# Reading a minibinder interface on dephospho-CoA kinase

The surface this binder covers, on dephospho-CoA kinase from Planctomycetota, is formed by two helices and the loops beside them. The helices offer mostly aromatic and aliphatic side chains, while the loops offer backbone groups and polar residues. The binder is a 71-residue miniprotein.

Target sequence: MSLAKKIIGITGEKGKGKTSFVHVLIYLLSINGHSALVINFADYIKQVARECFGRDIGSIHGKLSKKDRELLCQIGDALRDIDPNCLANIVERKIQHTNGFIIVGDVRLEREADVLRKHQGIIVSMESENYNRNEDYLREHLTETEISKIQPNFRIINNGTFADLVTEGKKVLSYFYPRKKWKS

Starting binder sequence: QSSFYPHGLSGDEAMMVAFFRWLFEFYGVDFDDEDFTFEDFLEWLEDYDLNFVVTEEEFEIIMEYIAYDDD

Predicted structure:
Amino acid sequence: MSLAKKIIGITGEKGKGKTSFVHVLIYLLSINGHSALVINFADYIKQVARECFGRDIGSIHGKLSKKDRELLCQIGDALRDIDPNCLANIVERKIQHTNGFIIVGDVRLEREADVLRKHQGIIVSMESENYNRNEDYLREHLTETEISKIQPNFRIINNGTFADLVTEGKKVLSYFYPRKKWKS
Amino acid sequence: QSSFYPHGLSGDEAMMVAFFRWLFEFYGVDFDDEDFTFEDFLEWLEDYDLNFVVTEEEFEIIMEYIAYDDD
């Protein structure tokens, strides 16, 4: 029996390959005849930055100024301080109106993971050792304890090779279709 | 199925080429420019937080075969 909603949450520290793995999942789904909706909590935070503060913060992650990263963090923190469920509620409403594969690419909090689990979603934790990508040590340290509290269904040691990520992607997708032979 | 690919690519190499072609198209990157180097590619990976480990030899394979499916 197939779930109407196939929800995959991606978590992990900055620079551990979340974006890479999301792209691998979308690619695998596409060549196997499936589409996916991709949701990022950061998209809603960037919308507030643009509409409320006139800061059009683009999608190029590696070129974000320190000031832009700080603003996004401040907005996210302020929203959750006013209502700790604010962003989780937005994502839950989107999930409730969507069938098929849903990838949530930037899960950072237990309450965010809990919303996904409520809807029979799974959590994938990305781990790696990439010493050449440490651009903001202070922000990385501030987020480590929140992410470490999230219990994943899958833990991926990401060495950065495409073939290994495909292998891990097939394992994750097989959770929802245990008998399917995923084309790669 | 490396033995059945028309350019002598292994199955893993062919899959890598197909994936990166798809990914470049997703981001709208123009790779017909002969000035696009391995260093430009590494900067692009960093810019989009793509932590793929790709060797210079693999990059050269990608760029050699990226237009294979064009008529």
């Amino acid at each position: 029996m197939s779930l109407a909603k196939k929800i995959i949450g991606i978590t992990g520290e900055k620079g551990k390959g979340k974006t890479s793995f999301v792209h691998v999942l979308i690619y695998l789904l596409s060549i196997n005849g499936h589409s996916a909706l991709v949701i990022n909590f950061a998209d809603y935070i960037k919308q507030v930055a643009r509409e409320c503060f006139g800061r059009d913060i683009g999608s190029i992650h590696g070129k974000l100024s320190k000031k832009d990263r700080e603003l996004l963090c401040q907005i996210g923190d302020a929203l959750r301080d006013i209502d700790p469920n604010c962003l989780a509620n937005i994502v839950e409403r989107k999930i409730q109106h969507t069938n098929g594969f849903i990838i949530v690419g930037d899960v950072r909090l237990e309450r965010e993971a809990d919303v996904l689990r409520k809807h029979q979603g799974i959590i994938v934790s990305m781990e790696s050792e990439n010493y050449n990508r440490n651009e903001d040590y202070l922000r990385e340290h501030l987020t480590e304890t929140e992410i470490s509290k999230i219990q994943p269904n899958f833990r991926i040691i990401n060495n950065g090779t495409f073939a290994d990520l495909v292998t891990e992607g097939k394992k994750v997708l097989s959770y929802f279709y245990p008998r399917k032979k995923w084309k790669s | 199925q490396s033995s059945f690919y028309p350019h002598g690519l292994s199955g893993d190499e062919a899959m890598m080429v197909a994936f990166f072609r798809w990914l470049f198209e997703f981001y709208g990157v123009d790779f017909d420019d002969e000035d696009f180097t391995f260093e430009d590619f590494l900067e692009w990976l960093e810019d989009y937080d793509l932590n793929f480990v790709v060797t210079e030899e693999e990059f050269e394979i990608i760029m050699e075969y990226i237009a294979y499916d064009d008529d």

Every structure and outcome here comes from prediction, and none has been measured.

At the start, the binder's first helix lies across target H23, V24, I26, Y27, F162 and V166. Its second helix reaches target I60 and K63, and the following loop runs past target T19, S20, N158 and G160. Each mutant is made from the best design so far, the incumbent, and compared with it. Edits always name binder residues.

## 1. D12E + F26L

In the binder's first helix, D12 grazes target A163 and F26 rests on target H23. What happens with a longer acid at one site and leucine at the other?

The mutant is a better predicted binder and becomes the incumbent, carrying both edits forward. Binder E12 still only grazes target A163, but L26 settles against target I60. Elsewhere, binder N51 gains contact with target G17, and binder D47 stops packing against target K63. Leucine may suit the aliphatic surface it meets, though the credit cannot be assigned to either edit alone.

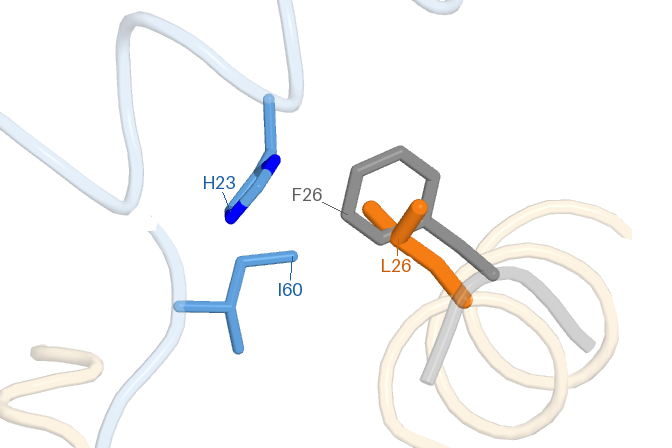
F26L beside target H23 and I60, with the old side chain gray, the new one orange and target residues blue. Each close-up shows one of several predicted models, with close polar atoms joined by dashes; the discussion ignores those that don't recur across predictions.

## 2. E12Q + F52N

Binder E12 skims target A163, while F52, in the binder's loop, sits against target S20, V24 and L165. How do amides fare in their places?

The pair is predicted to weaken binding, so the incumbent stays. Binder Q12 touches as lightly as before, and N52 scarcely reaches target L165. New backbone hydrogen bonds form to target T19 and S20, but binder V53 loses its bond to target G160. A small polar group is probably a poor substitute for a ring on this largely hydrophobic patch.

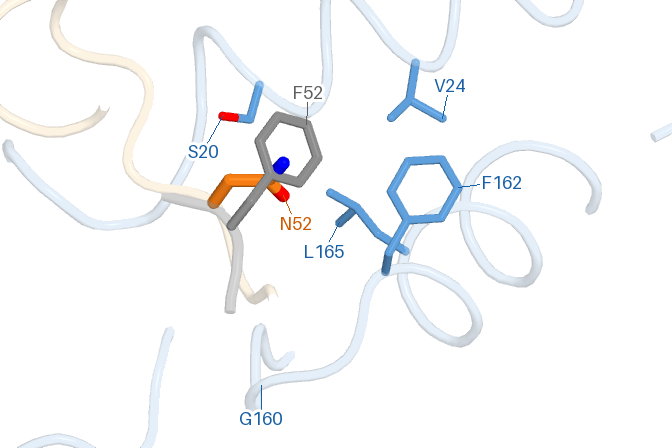
F52N among target S20, V24, G160, F162 and L165.

## 3. Y48T + F52T

Y48, in the binder's second helix, lies along target I60, H61 and G62, and binder F52 covers target S20, V24 and L165. What if both rings become threonine?

This is expected to hurt a great deal, and neither edit is kept. The binder cannot be placed reliably, so there are no new contacts to read. Removing both rings plausibly takes away too much packing surface.

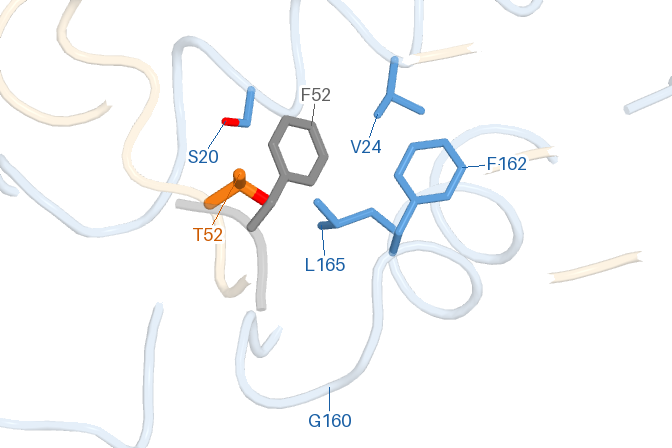
F52T with target S20, V24, G160, F162 and L165.

## 4. M16L + Y27T

From the binder's first helix, M16 touches target F162, and the binder's Y27 leans on target H23 and I60, hydrogen bonding to the histidine. What do leucine and threonine make of these sites?

The result is a far poorer predicted binder and is set aside. Binder L16 still meets target F162, but T27 has no lasting contact, and binder L26 and Y48 both lose target I60. The tyrosine edit is the likelier cause, since threonine has a hydroxyl but much less reach.

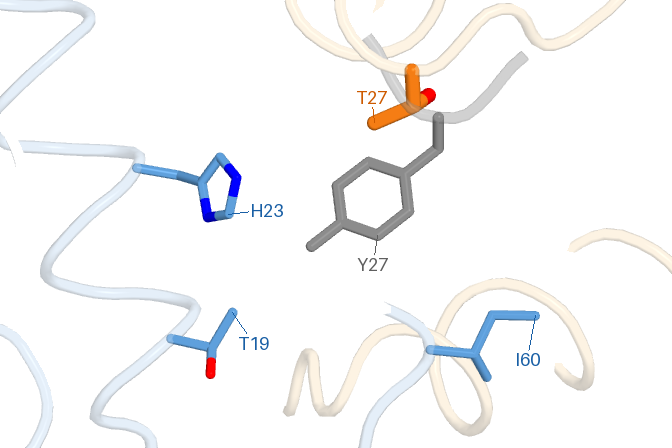
Binder edit Y27T near target T19, H23 and I60.

## 5. W22M + N51Q

W22, in the binder's first helix, spans target H23, I26 and Y27. Binder loop residue N51 touches target G17 and hydrogen bonds with target G15, S20 and N158. What follows from making one smaller and the other longer?

Predicted binding weakens, and the incumbent stands. Binder M22 retains only target Y27. Binder Q51 keeps the backbone bond to target S20 and contacts target G15, G17 and Y131, trading its other hydrogen bonds for one to that tyrosine. Either the loss of the broad indole or the rearranged bonding could be responsible.

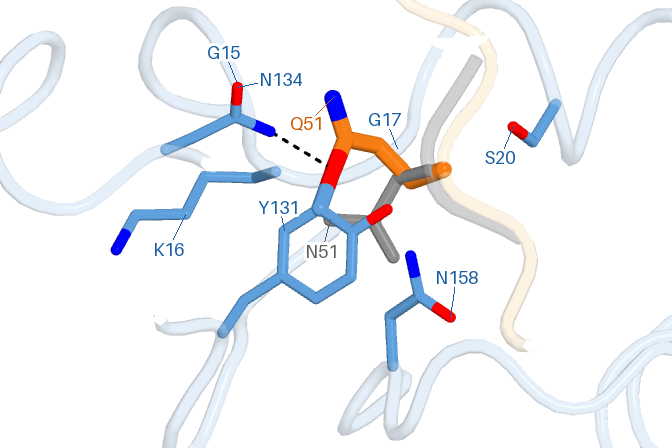
N51Q amid target G15, G17, S20, Y131 and N158.

## 6. F19W + D49V

F19, in the binder's first helix, nestles among target H23, V24, Y27 and F162, while binder loop residue D49 brushes target G15, T19 and S20. How does the interface respond to a larger ring and a valine?

These edits are predicted to weaken binding sharply and are dropped. No dependable model of the complex emerges. Phenylalanine bridges both target helices, so tryptophan may be too bulky there, although the loop edit could also contribute.

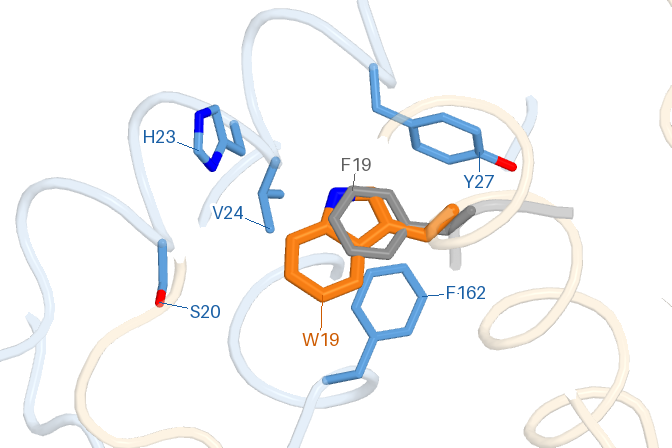
F19W among target S20, H23, V24, Y27 and F162.

## 7. F19L + F52W

Suppose binder F19 shrinks, amid target H23, V24, Y27 and F162, while binder F52 grows, against target S20, V24 and L165. Where does that leave the design?

It is a much poorer predicted binder, and the incumbent remains. With no trustworthy placement to inspect, the reason is a guess: these sites may select for shape, since both replacements are still hydrophobic.

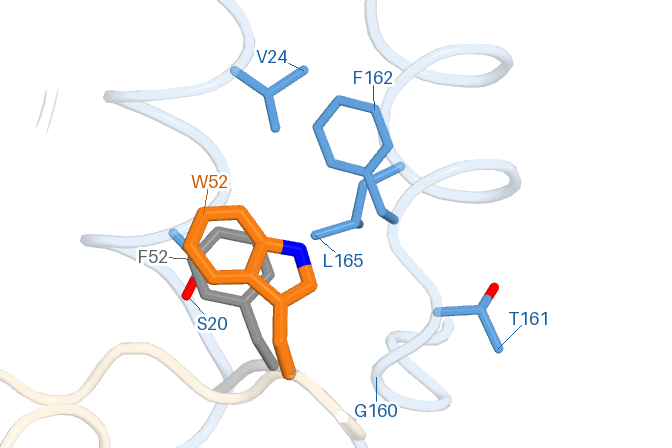
F52W beside target S20, V24, F162 and L165.

## 8. Y48G + L50F

Binder Y48 covers target I60, H61 and G62, and L50, in the binder's loop, touches target T19. What comes of removing a ring at one position and adding one at the other?

Predicted binding is about the same, so the edits are not adopted. Binder F50 reaches target T19, S20 and H23, and the backbones of binder G48 and W44 hydrogen bond to target H61. These gains may offset the missing tyrosine, or that ring may contribute little in the first place.

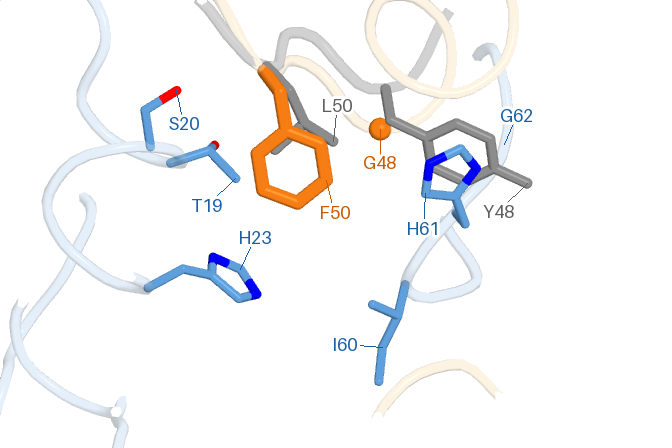
L50F and Y48G with target T19, S20, H23, I60, H61 and G62.

## 9. A18L + W22I

In the binder's first helix, A18 just reaches the target's Y27, and W22 lies over target H23, I26 and Y27. How do two branched aliphatic side chains compare?

The exchange is expected to hurt and is not retained. Binder L18 and I22 both press on target Y27, but position 22 no longer reaches target H23 or I26. A new salt bridge from binder D47 to target K63 apparently does not compensate. As with methionine, the inference is that the indole's breadth matters.

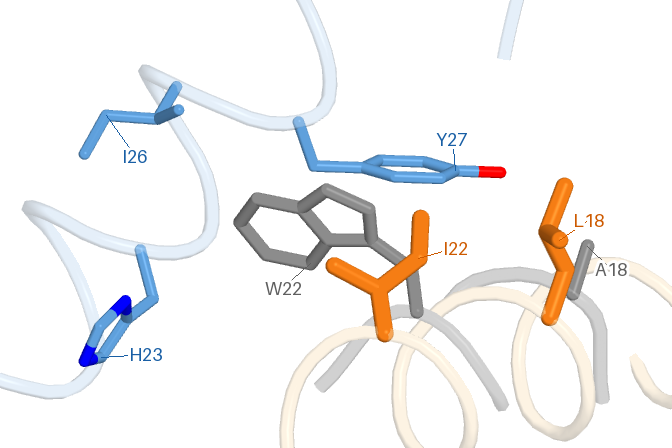
W22I and A18L facing target H23, I26 and Y27.

## 10. Y27L + D49K

The binder's Y27 hydrogen bonds to target H23 and rests against it and target I60, while binder D49 lightly touches target G15, T19 and S20. What is the effect of a leucine together with a charge reversal?

Binding is predicted to weaken greatly, leaving the incumbent in place. Binder L27 hardly meets target H23, and binder K49 only skims target T19 and S20. The backbone bond between binder D47 and target K63 also goes. Leucine, like threonine, loses the tyrosine's packing and hydrogen bond, which may explain why both mutants fare so badly.

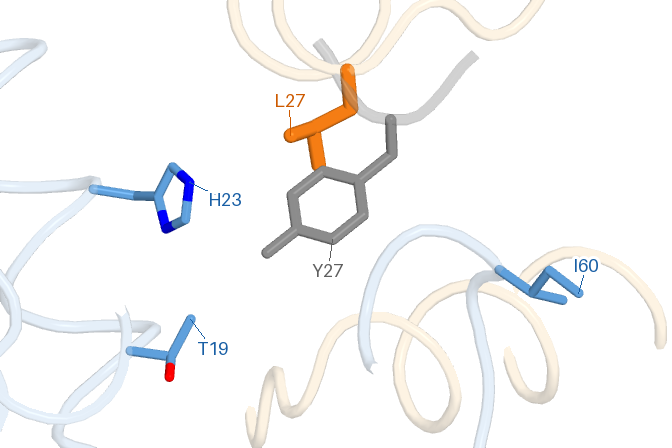
Binder edit Y27L near target T19, H23 and I60.

## 11. N51I + V53N

In the binder's loop, N51 touches target G17 and bonds with target G15, S20 and N158, while V53 lies on target G160 with a backbone-to-backbone hydrogen bond. What if the polar position turns hydrophobic and the hydrophobic one polar?

The swap is predicted to strengthen binding, and this mutant becomes the incumbent. Binder I51 lies along target G15, K16 and G17, its backbone bonding to target S20 and N158. Binder N53 hydrogen bonds to the backbones of target N158 and G160 and to that asparagine's side chain. Binder F20 and F52 gain target F162, though F52 leaves target V24. Each new side chain plausibly suits the target loop it faces, but their separate contributions are unknown.

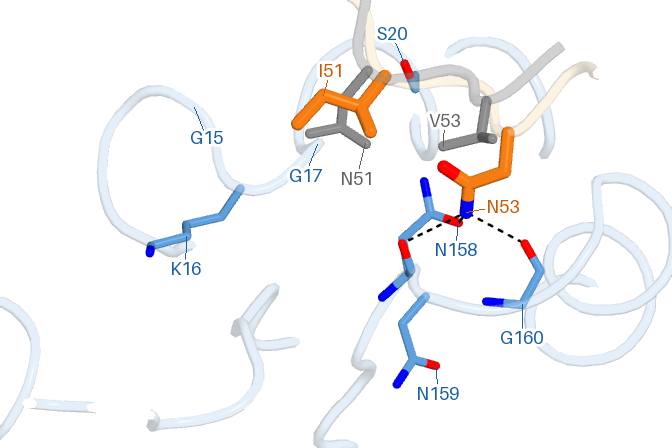
N51I and V53N with target G15, K16, G17, S20, N158 and G160.

## 12. P6D + E46D

Neither P6, in a loop near the binder's start, nor E46, in its second helix, holds a consistent target contact. What does aspartate do at each?

Expected binding is essentially unchanged, as is the incumbent. Binder D6 finds no partner, while D46 forms a salt bridge with target K63. Such a pair may be worth little at the rim of an interface, where water competes for both charges.

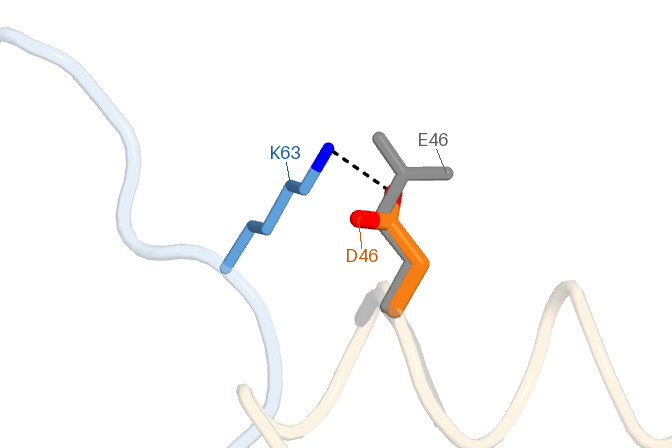
E46D beside target K63.

## 13. Y48N + D71N

Binder Y48 rests on target I60, H61 and G62, whereas the binder's terminal D71 has no regular contact. Does it matter if both become asparagine?

The mutant is neither a better nor a poorer predicted binder, and is not carried forward. Binder N48 only brushes target H61 and G62, and binder N71 remains uninvolved. The tyrosine's packing therefore seems dispensable, which suggests that F52T was the more damaging edit in mutant 3.

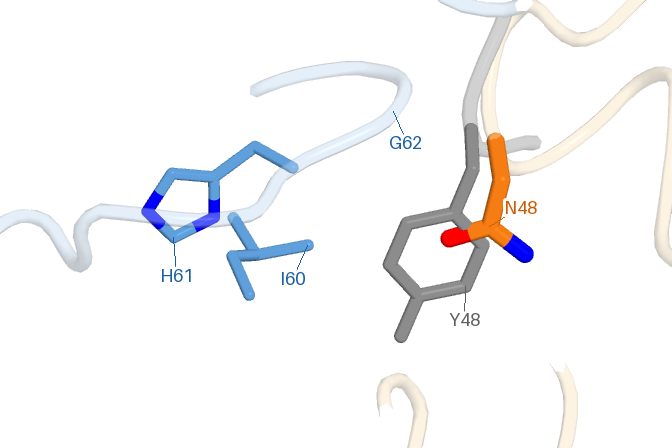
Y48N next to target I60, H61 and G62.

## 14. A18Y + E46D

Binder A18 is at the edge of contact with target Y27, and binder E46 has no stable partner. What do a large ring and a shorter acid bring?

They are expected neither to help nor to hurt, so the incumbent holds. Binder Y18 still only grazes target Y27, and binder D46 again pairs with target K63. Position 18 seems to tolerate bulk, which points toward W22I as the cost in mutant 9.

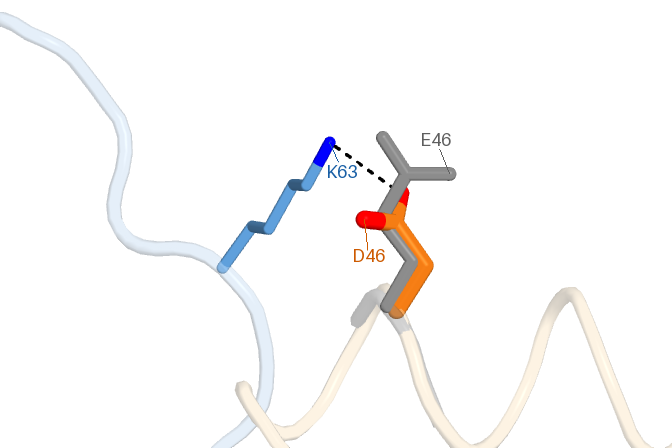
E46D shown with target K63.

## 15. E46D + Y48N

Both edits fall in the binder's second helix, where E46 makes no persistent contact and Y48 meets target I60, H61 and G62. How do they behave together?

Predicted binding stays roughly level, and neither is kept. Binder D46 makes its salt bridge with target K63, binder N48 bonds to the backbone of target G62, and the binder's Y27 shifts from target I60 to H61. This target loop appears to accept several arrangements about equally.

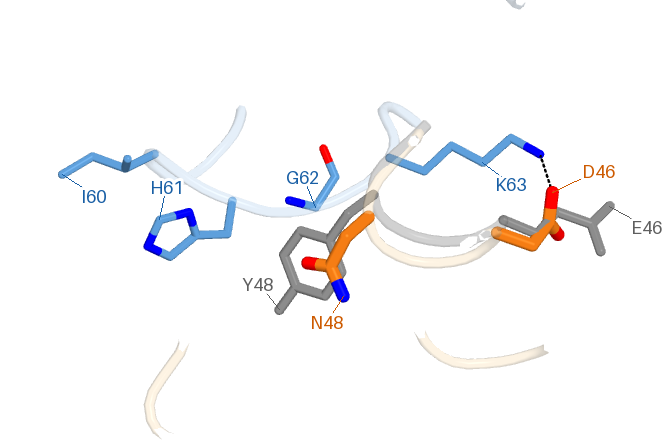
Y48N and E46D along target I60, H61, G62 and K63.

## 16. L23I + F52I

L23, in the binder's first helix, touches target H23, and binder F52 now sits against target S20, F162 and L165. What happens with isoleucine at both?

This is a poorer predicted binder and does not replace the incumbent. Binder I23 keeps target H23, but binder I52 loses target L165 while retaining the other partners. Binder F20 also leaves target F162, and binder N53 loses its bond to the side chain of target N158. Isoleucine probably fills the site at position 52 less completely than phenylalanine.

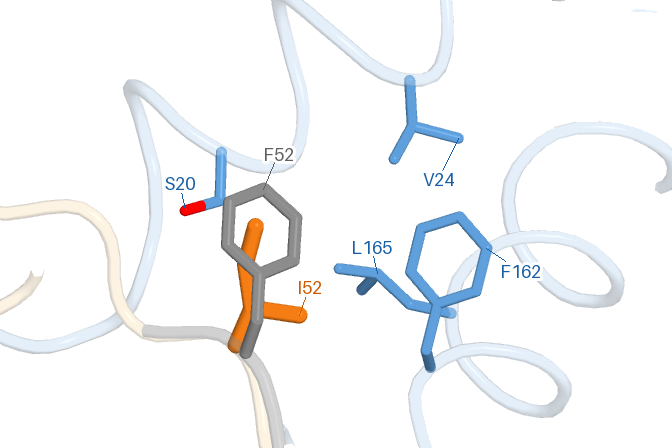
F52I among target S20, V24, F162 and L165.

## What this target wants from a binder

The best design is mutant 11, carrying D12E + F26L + N51I + V53N. It is a far better predicted binder than the start, and its interface is modelled with confidence.

Final binder sequence: QSSFYPHGLSGEEAMMVAFFRWLFELYGVDFDDEDFTFEDFLEWLEDYDLIFNVTEEEFEIIMEYIAYDDD

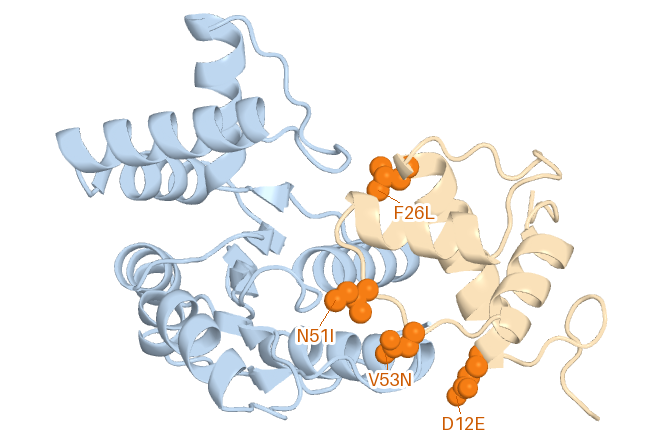
The whole final complex, with the target pale blue, the binder pale orange and side chains that differ from the start as orange spheres.

The predictions favor an aromatic core against the target's helices. Binder F19 bridges those helices, binder W22 spreads over target H23, I26 and Y27, the binder's Y27 hydrogen bonds to target H23, and binder F52 covers target S20, F162 and L165. Every mutant that alters one of these four is a poorer predicted binder, though each also carries another edit.

Around that core, the favored design has leucine at binder position 26 against target I60, which arrives together with glutamate at binder position 12 near target A163. In the binder's loop it pairs isoleucine at 51, along target G15 to G17, with asparagine at 53, bonding to target N158 and G160. Binder positions 6, 18, 46, 48 and 71 look permissive, and a salt bridge to target K63 brings no evident predicted gain.

The predictions argue against smaller side chains at binder positions 22 and 27, and against exchanging the phenylalanines at 19 and 52 for either an aliphatic residue or the bulkier tryptophan. They also disfavor small polar residues at 52.